Client: A histidine, the second of an adjacent pair on a helix, stands out at this site on a phage tail assembly protein from Faecalibacterium.
The target is: MEDKKLTLAPEVEEPETAEDTNELYIKFAKPYTFGDKTYTGIDLSGLEDVNGAVLKEAGRVVQKLNKGINPATVEMTMEYAVYMAHHVTNLPSDFFWGLRAPDLVSVKGAVVGFLYGGDGED
The starting antibody Fv, numbered sequentially along each chain, is: VH: EVQLVESGGGLVQPGGSLRLSCAASGFSISIHTMHWVRQAPGKGLEWVASIRPEKNERYYADSVKGRFTISADTSKNTAYLQMNSLRAEDTAVYYCAREEYFMGLAYWGQGTLVTVSS VL: DIQMTQSPSSLSASVGDRVTITCRASQSVYTRLAWYQQKPGKAPKLLIYSASRLESGVPSRFSGSRSGTDFTLTISSLQPEDFATYYCQQYYDYPWTFGQGTKVEIK

Here is the predicted structure of the unmutated complex.
Amino acid sequence: MEDKKLTLAPEVEEPETAEDTNELYIKFAKPYTFGDKTYTGIDLSGLEDVNGAVLKEAGRVVQKLNKGINPATVEMTMEYAVYMAHHVTNLPSDFFWGLRAPDLVSVKGAVVGFLYGGDGED
Amino acid sequence: EVQLVESGGGLVQPGGSLRLSCAASGFSISIHTMHWVRQAPGKGLEWVASIRPEKNERYYADSVKGRFTISADTSKNTAYLQMNSLRAEDTAVYYCAREEYFMGLAYWGQGTLVTVSS
Amino acid sequence: DIQMTQSPSSLSASVGDRVTITCRASQSVYTRLAWYQQKPGKAPKLLIYSASRLESGVPSRFSGSRSGTDFTLTISSLQPEDFATYYCQQYYDYPWTFGQGTKVEIK
Repeated sequence: MEDKKLTLAPEVEEPETAEDTNELYIKFAKPYTFGDKTYTGIDLSGLEDVNGAVLKEAGRVVQKLNKGINPATVEMTMEYAVYMAHHVTNLPSDFFWGLRAPDLVSVKGAVVGFLYGGDGED
Repeated sequence: EVQLVESGGGLVQPGGSLRLSCAASGFSISIHTMHWVRQAPGKGLEWVASIRPEKNERYYADSVKGRFTISADTSKNTAYLQMNSLRAEDTAVYYCAREEYFMGLAYWGQGTLVTVSS
Repeated sequence: DIQMTQSPSSLSASVGDRVTITCRASQSVYTRLAWYQQKPGKAPKLLIYSASRLESGVPSRFSGSRSGTDFTLTISSLQPEDFATYYCQQYYDYPWTFGQGTKVEIK
């Protein structure tokens, strides 16, 4: 019997969820309503299956949206992160542009960290 | 260069079947959403179906649900539209198009004519 | 389903005229609206995406704008090659839907 310490006080030793070790799950600071649904987070684990064709296409799209951008900086843009998040979640780009700033920054951090941060498991 | 080439149109009797193909070159369809859009003679554009092969997600207009099936063969870089139980109102030019993400339908084929008539 | 109501259904204009075509969505589509040009016997060509952004290779005399659920395509100085049919299209939610089209004819 797991103790029921599931309360308003978050100071318990129980694990938060079955996904608390998933670095590609982004928990939002507050529930986010988009359309007729409310989201407490999103799962970016599909990034693990992205290949070079997707990366090339993301870069092409960012350059099309931002004419004259230095190609070397494309992978660090918010637009790139939004493309990647949409690609792997199938949520529309308006979903991401409507997120509160800290939550969108967390999404970008997960994308950038996955692509450039070196996976400690590898 | 991105190209989409439709084929398989023709004359068919009501109740018949036809399979359209959309051969893609210059990109891989596996990571894109492919669409079919039709235009009856002298009429406007009507979205018919879409497929995102990577996620195996398919969507259909109500006018074709249960009769049409969209599919893709990524090894041949080709999308298909299987049209069954065809009706006179299905007579149209059928275009294949690739969704440009954030940007609607930036790439279109030349179209293939389907005529459903006795 | 989201209905797209486009007006006018046709218009006549002369080279050099300013032409305005409007499109109204039955509910919010955010900026997920595109404008297409179609000439007889040809596939549609994307002109404007995201309500106001110009597709590559499209002349700057074309522009798009949004006010709520009302969208406008403007051709600032009509050229001979601009006589065509124009469609708006929402790509926010399935089923994707087009306006009924606006035929721009030479006067």

Consultant: That is target His87, which the second VH loop meets. Residues marked VH or VL belong to the antibody. Every structure and outcome here is computed, and none is measured.

Client: Describe how a candidate with asparagine in place of VH Tyr107 binds, taking the starting design as the reference.

Consultant: It is predicted to bind about as the reference does. The tyrosine only grazes target Arg60 and asparagine makes no lasting contact, so little seems at stake. The reference stays.

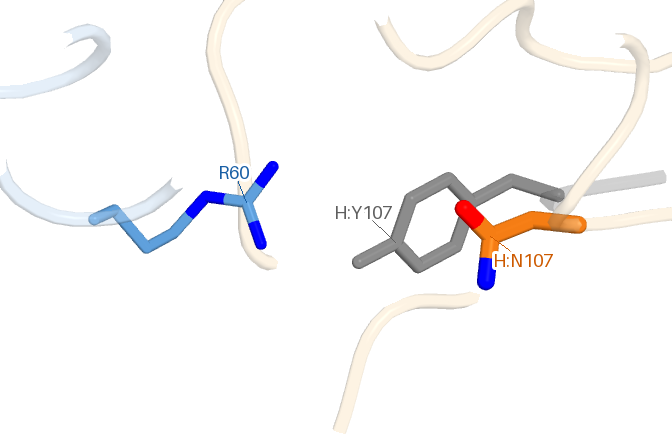
Asparagine in place of VH Tyr107 near target Arg60, with the old side chain gray, the new one orange and target residues blue. Only one of the repeated predictions is pictured each time, with dashes for its possible hydrogen bonds; some don't hold up in repeat predictions, and the text doesn't count them.

Client: True or false: aspartate in place of VH Glu54, with glutamine in place of VL Arg32, would cost some binding.

Consultant: False; the predicted gain is large, and this becomes the reference. Aspartate keeps the hydrogen bond to target His87. Glutamine retains arginine's contacts with target Pro92 and Ser93 and adds a hydrogen bond to Asp94. The VL Thr31 backbone also bonds to target Asp94, while VH Lys55 gains contacts with target His87 and Val88. The richer polar network may explain the gain, though neither edit can claim it alone.

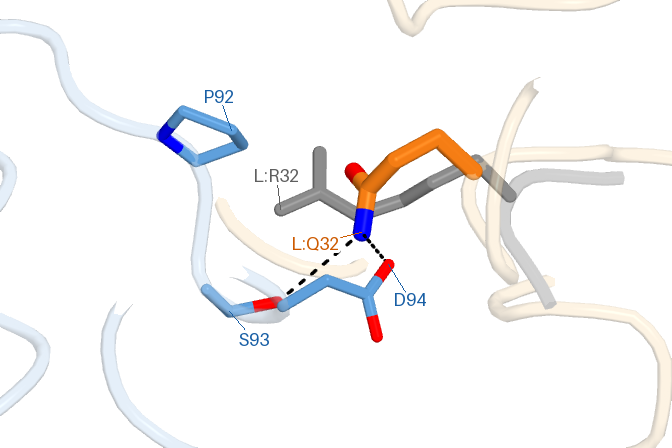
Glutamine in place of VL Arg32, with target Pro92, Ser93 and Asp94.

Client: With glutamate in place of VH Tyr59 and phenylalanine in place of VH Met103, is the result stronger or weaker?

Consultant: Much weaker, as modelled, so both are dropped. The antibody docks differently. Glutamate pairs with target Lys67 where tyrosine had no stable contact, but phenylalanine lies against target His86, abandoning methionine's place on Lys64 and Leu65. A rigid ring may suit that surface less than a flexible chain.

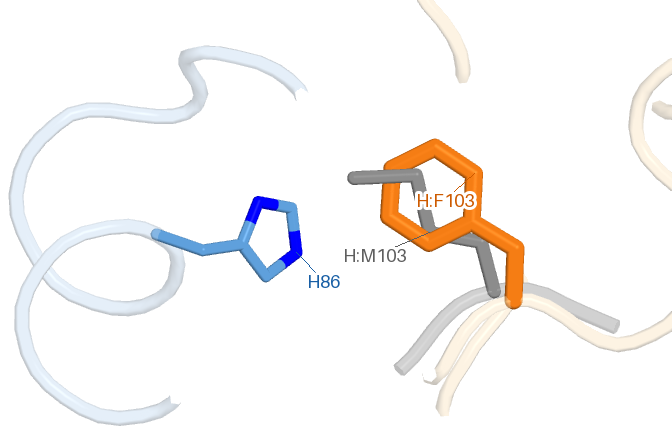
Phenylalanine in place of VH Met103 with target His86, the old binder overlaid on the new pose.

Client: After leucine in place of VH Ile31 and isoleucine in place of VH Tyr107, how well does it bind?

Consultant: Far less well, by prediction, and the reference stays. VH Ile31 rests on target Ala53, Val54 and Glu57, whereas leucine reaches only Ala53. Isoleucine at VH 107 loses faint contacts, and VH Asp54 and Lys55 lose their bonds to target His87. Since VH 107 tolerates asparagine, leucine's different branching is the likelier cause.

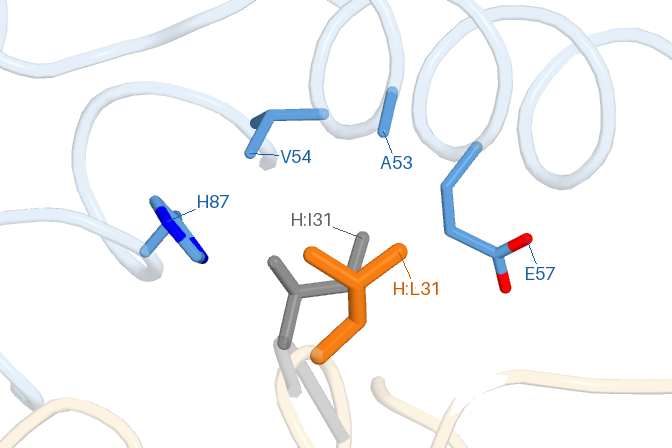
Leucine in place of VH Ile31, with target Ala53, Val54, Glu57 and His87.

Client: How does aspartate in place of VH Glu100, with asparagine in place of VL Thr31, compare?

Consultant: It is expected to bind much more weakly and is set aside. Glutamate forms salt bridges with target Arg60 and Lys64, which the shorter aspartate may struggle to reach. In a changed pose, aspartate bonds to target Ser93 beside the like-charged Asp94, and VL 31 moves from target Asp94 to Glu57.

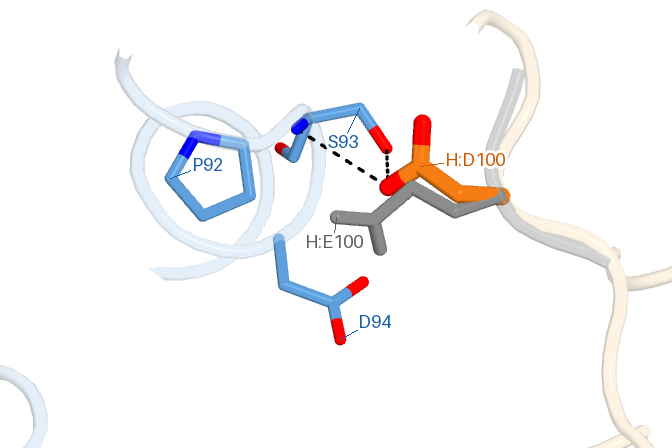
Aspartate in place of VH Glu100 with target Pro92, Ser93 and Asp94, the old binder overlaid on the new pose.

Client: True or false: asparagine in place of VH Lys55, with glutamine in place of VL Ser56, would cost binding.

Consultant: True; the predicted loss is large, so the reference holds. Lysine bonds to the backbone of target His87 and Val88, while asparagine finds no partner, perhaps for lack of reach. The pose changes, and VL 56 merely swaps glancing contacts with target Lys64 and Lys67 for Pro92.

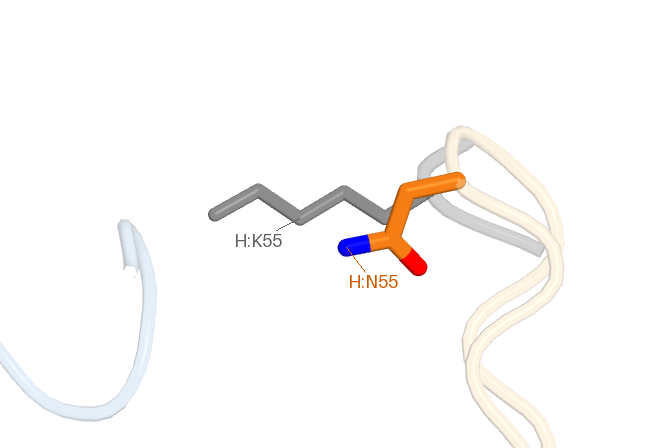
Asparagine in place of VH Lys55, the old binder overlaid on the new pose.

Client: Would histidine in place of VL Tyr30 make it stronger or weaker?

Consultant: Far weaker in the prediction, so tyrosine stays. Both rings lie against target Phe34 and Asp94, but only tyrosine bonds to the Gly35 backbone, probably through its hydroxyl. Other contacts go too, including the bond from VL Gln32 to target Ser93 and the salt bridge from VH Arg98 to target Glu57.

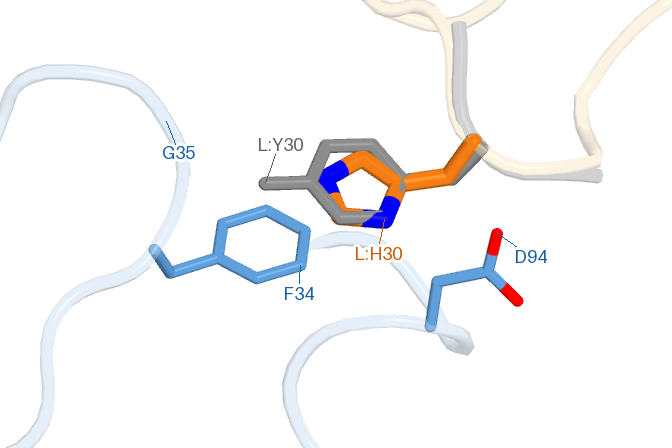
Histidine in place of VL Tyr30, with target Phe34, Gly35 and Asp94.

Client: How well does it bind with serine in place of VH Tyr101?

Consultant: Better, by prediction, making this the new reference. Tyrosine contacts target Tyr83, His86 and Ser93; serine keeps only Tyr83, and VH Asp54 loses its bond to target His87. Those losses cannot explain a gain. However, VH Phe102 now reaches target His86, suggesting that a small neighbour lets it settle in.

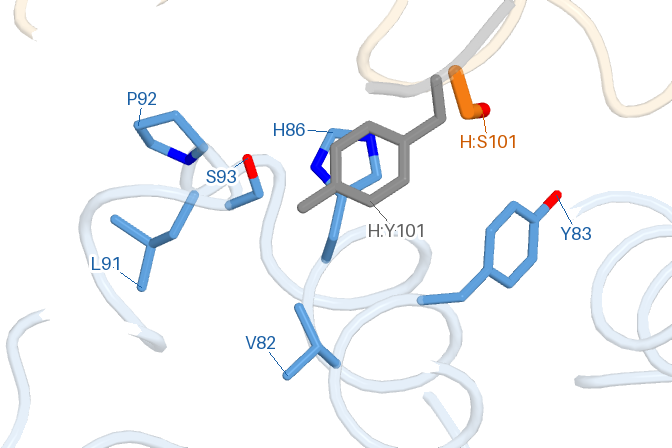
Serine in place of VH Tyr101, with target residues including Tyr83, His86 and Ser93.

Client: Describe the binding with glycine in place of VH Ile31 and histidine in place of VH Lys55.

Consultant: It is modelled as much weaker, and neither edit is kept. The pose shifts and neither new residue holds the target. Glycine has no side chain to cover target Ala53 and Val54, and histidine misses lysine's backbone bonds to target His87 and Val88. Either loss could be responsible.

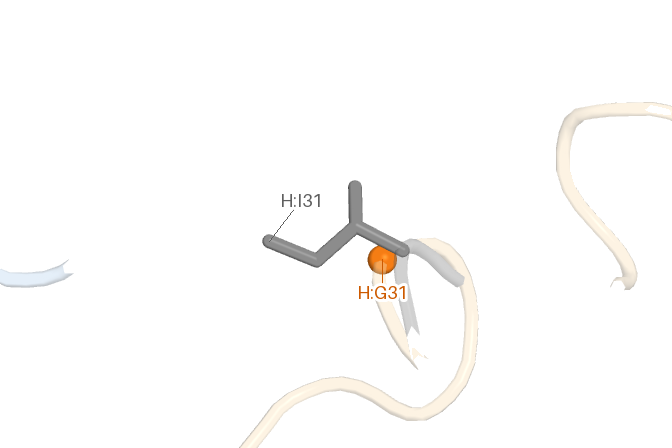
Glycine in place of VH Ile31, the old binder overlaid on the new pose.

Client: True or false: arginine in place of VH Ser101 would cost binding.

Consultant: True; a large loss is predicted, and serine stays. No reliable pose emerges, so arginine's contacts are unknown. A long, charged side chain may simply not fit where serine sits against target Tyr83.

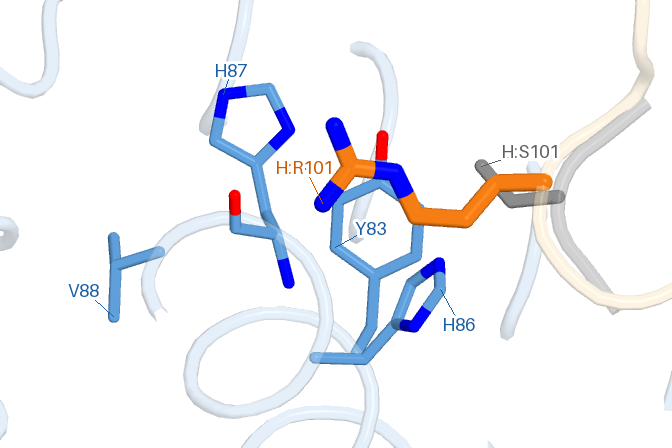
Arginine in place of VH Ser101, overlaid on the earlier pose near target Tyr83, His86, His87 and Val88.

Client: Is serine in place of VL Tyr92 stronger or weaker?

Consultant: Much weaker, as computed, so the reference is unchanged. The ring rests on target Phe34 and Pro92, both good partners for an aromatic side chain. Serine appears too small to reach them, and VL Gln32 also loses its bond to target Asp94.

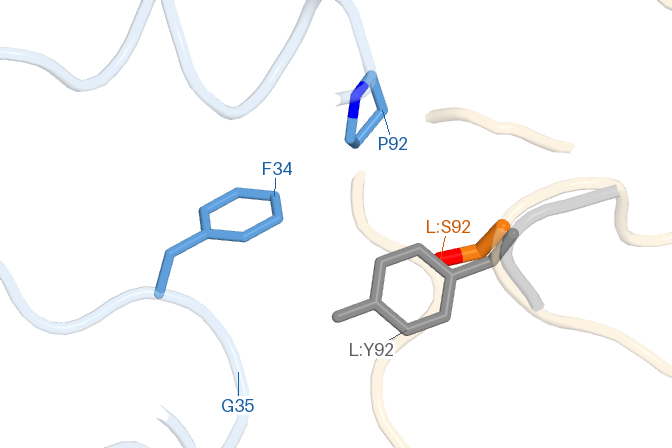
Serine in place of VL Tyr92, with target Phe34, Gly35 and Pro92.

Client: How well does it bind after asparagine in place of VL Thr31 alone?

Consultant: Less well, by prediction, and threonine stays. Asparagine preserves the hydrogen bonds to target Asp94 but loses the close packing against it, which threonine's branched shape probably supplies.

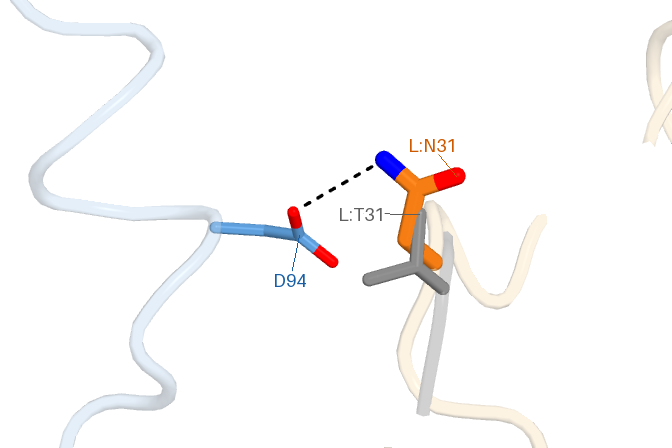
Asparagine in place of VL Thr31, with target Asp94.

Client: How does methionine in place of VL Val29, with arginine in place of VL Glu55, compare?

Consultant: It is predicted to bind far more weakly, and both are discarded. Valine only brushes target Asp94, but glutamate forms a salt bridge with target Lys64, which arginine would tend to repel. The pose changes, leaving both new residues without stable contacts. I suspect the charge reversal, though it is not isolated.

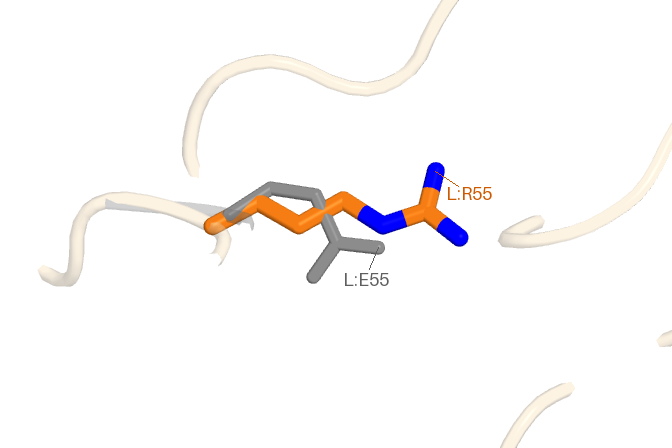
Arginine in place of VL Glu55, the old binder overlaid on the new pose.

Client: True or false: tryptophan in place of VH Asp54, with alanine in place of VH Ser101, would cost binding.

Consultant: False; binding is predicted to improve, and this becomes the reference. Aspartate hardly touches target His87 by now, whereas tryptophan lies against it and bonds to its side chain and backbone. VH Arg52 gives up some contact with that histidine and trades a bond to target Asn90 for packing. Alanine stays small and rests on target Tyr83. The contacts point to tryptophan, but the credit cannot be separated.

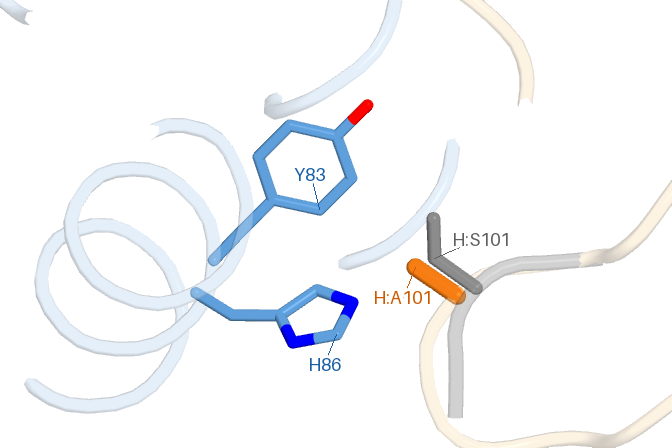
Alanine in place of VH Ser101, with target Tyr83 and His86.

Client: With lysine in place of VH Arg52 and histidine in place of VH Tyr107, is it stronger or weaker?

Consultant: Neither; predicted binding is comparable, and the reference stands. Lysine still touches target Asn90 but drops the bond to the His87 backbone. VH 107 loses its slight touch on target Arg60, and VH Arg98 its salt bridge. New contacts from VH Lys55 and VH Glu57 to target Asn90 may compensate.

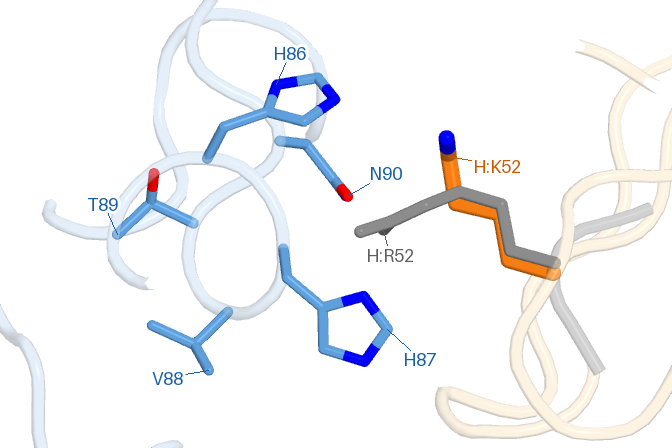
Lysine in place of VH Arg52, with target His86 through Asn90.

Client: After asparagine in place of VH Trp54 and threonine in place of VH Glu100, how well does it bind?

Consultant: Less well, as modelled, so neither is carried forward. Asparagine lets go of target His87. Neutral threonine avoids glutamate's repulsion from target Glu57, but only skims Glu57 and Val61 and forfeits the salt bridges to Arg60 and Lys64. Both edits may contribute.

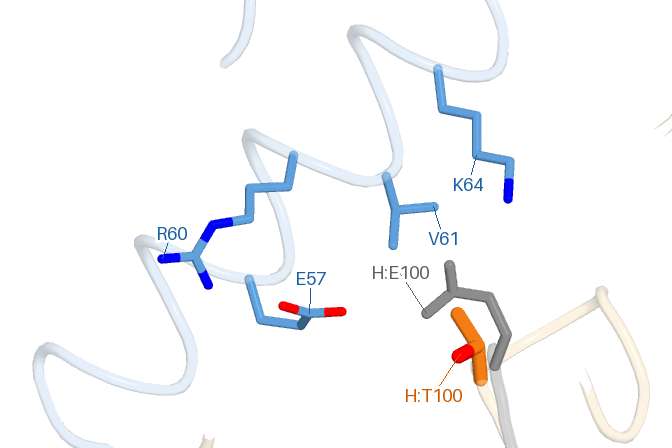
Threonine in place of VH Glu100, with target Glu57, Arg60, Val61 and Lys64.

Client: Which design is best overall?

Consultant: The one carrying VH Trp54, VH Ala101 and VL Gln32, predicted to bind far better than the start, with a confidently modelled interface.
Its sequence is: VH: EVQLVESGGGLVQPGGSLRLSCAASGFSISIHTMHWVRQAPGKGLEWVASIRPWKNERYYADSVKGRFTISADTSKNTAYLQMNSLRAEDTAVYYCAREEAFMGLAYWGQGTLVTVSS VL: DIQMTQSPSSLSASVGDRVTITCRASQSVYTQLAWYQQKPGKAPKLLIYSASRLESGVPSRFSGSRSGTDFTLTISSLQPEDFATYYCQQYYDYPWTFGQGTKVEIK

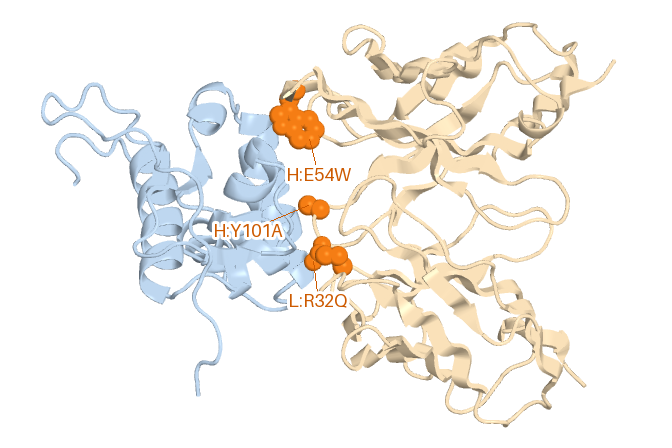
The final complex, with the target pale blue, the binder pale orange and side chains that differ from the start as orange spheres.

Client: What does this target want from a binder?

Consultant: The predictions favor a nonpolar centre, with VH Phe102 against target Val61, Leu65, Val82, Tyr83 and His86, flexible VH Met103 alongside, and a small residue at VH 101. VH Ile31 covers target Ala53 and Val54, while acidic VH Glu100 and VL Glu55 meet the basic patch of target Arg60 and Lys64.

Around target His87 and Val88, they favor tryptophan at VH 54 and a long hydrogen bond donor, lysine, at VH 55. From target Phe34 across to Asp94, they favor tyrosines at VL 30 and 92, with polar VL Thr31 and Gln32. VH 52 and 107 look more tolerant.

Avoid bulk at VH 101 and smaller replacements for those VL tyrosines. On the less certain evidence of paired edits, also avoid reshaping VH Ile31 or Met103, shortening VH Lys55 or Glu100, and placing positive charge opposite target Lys64.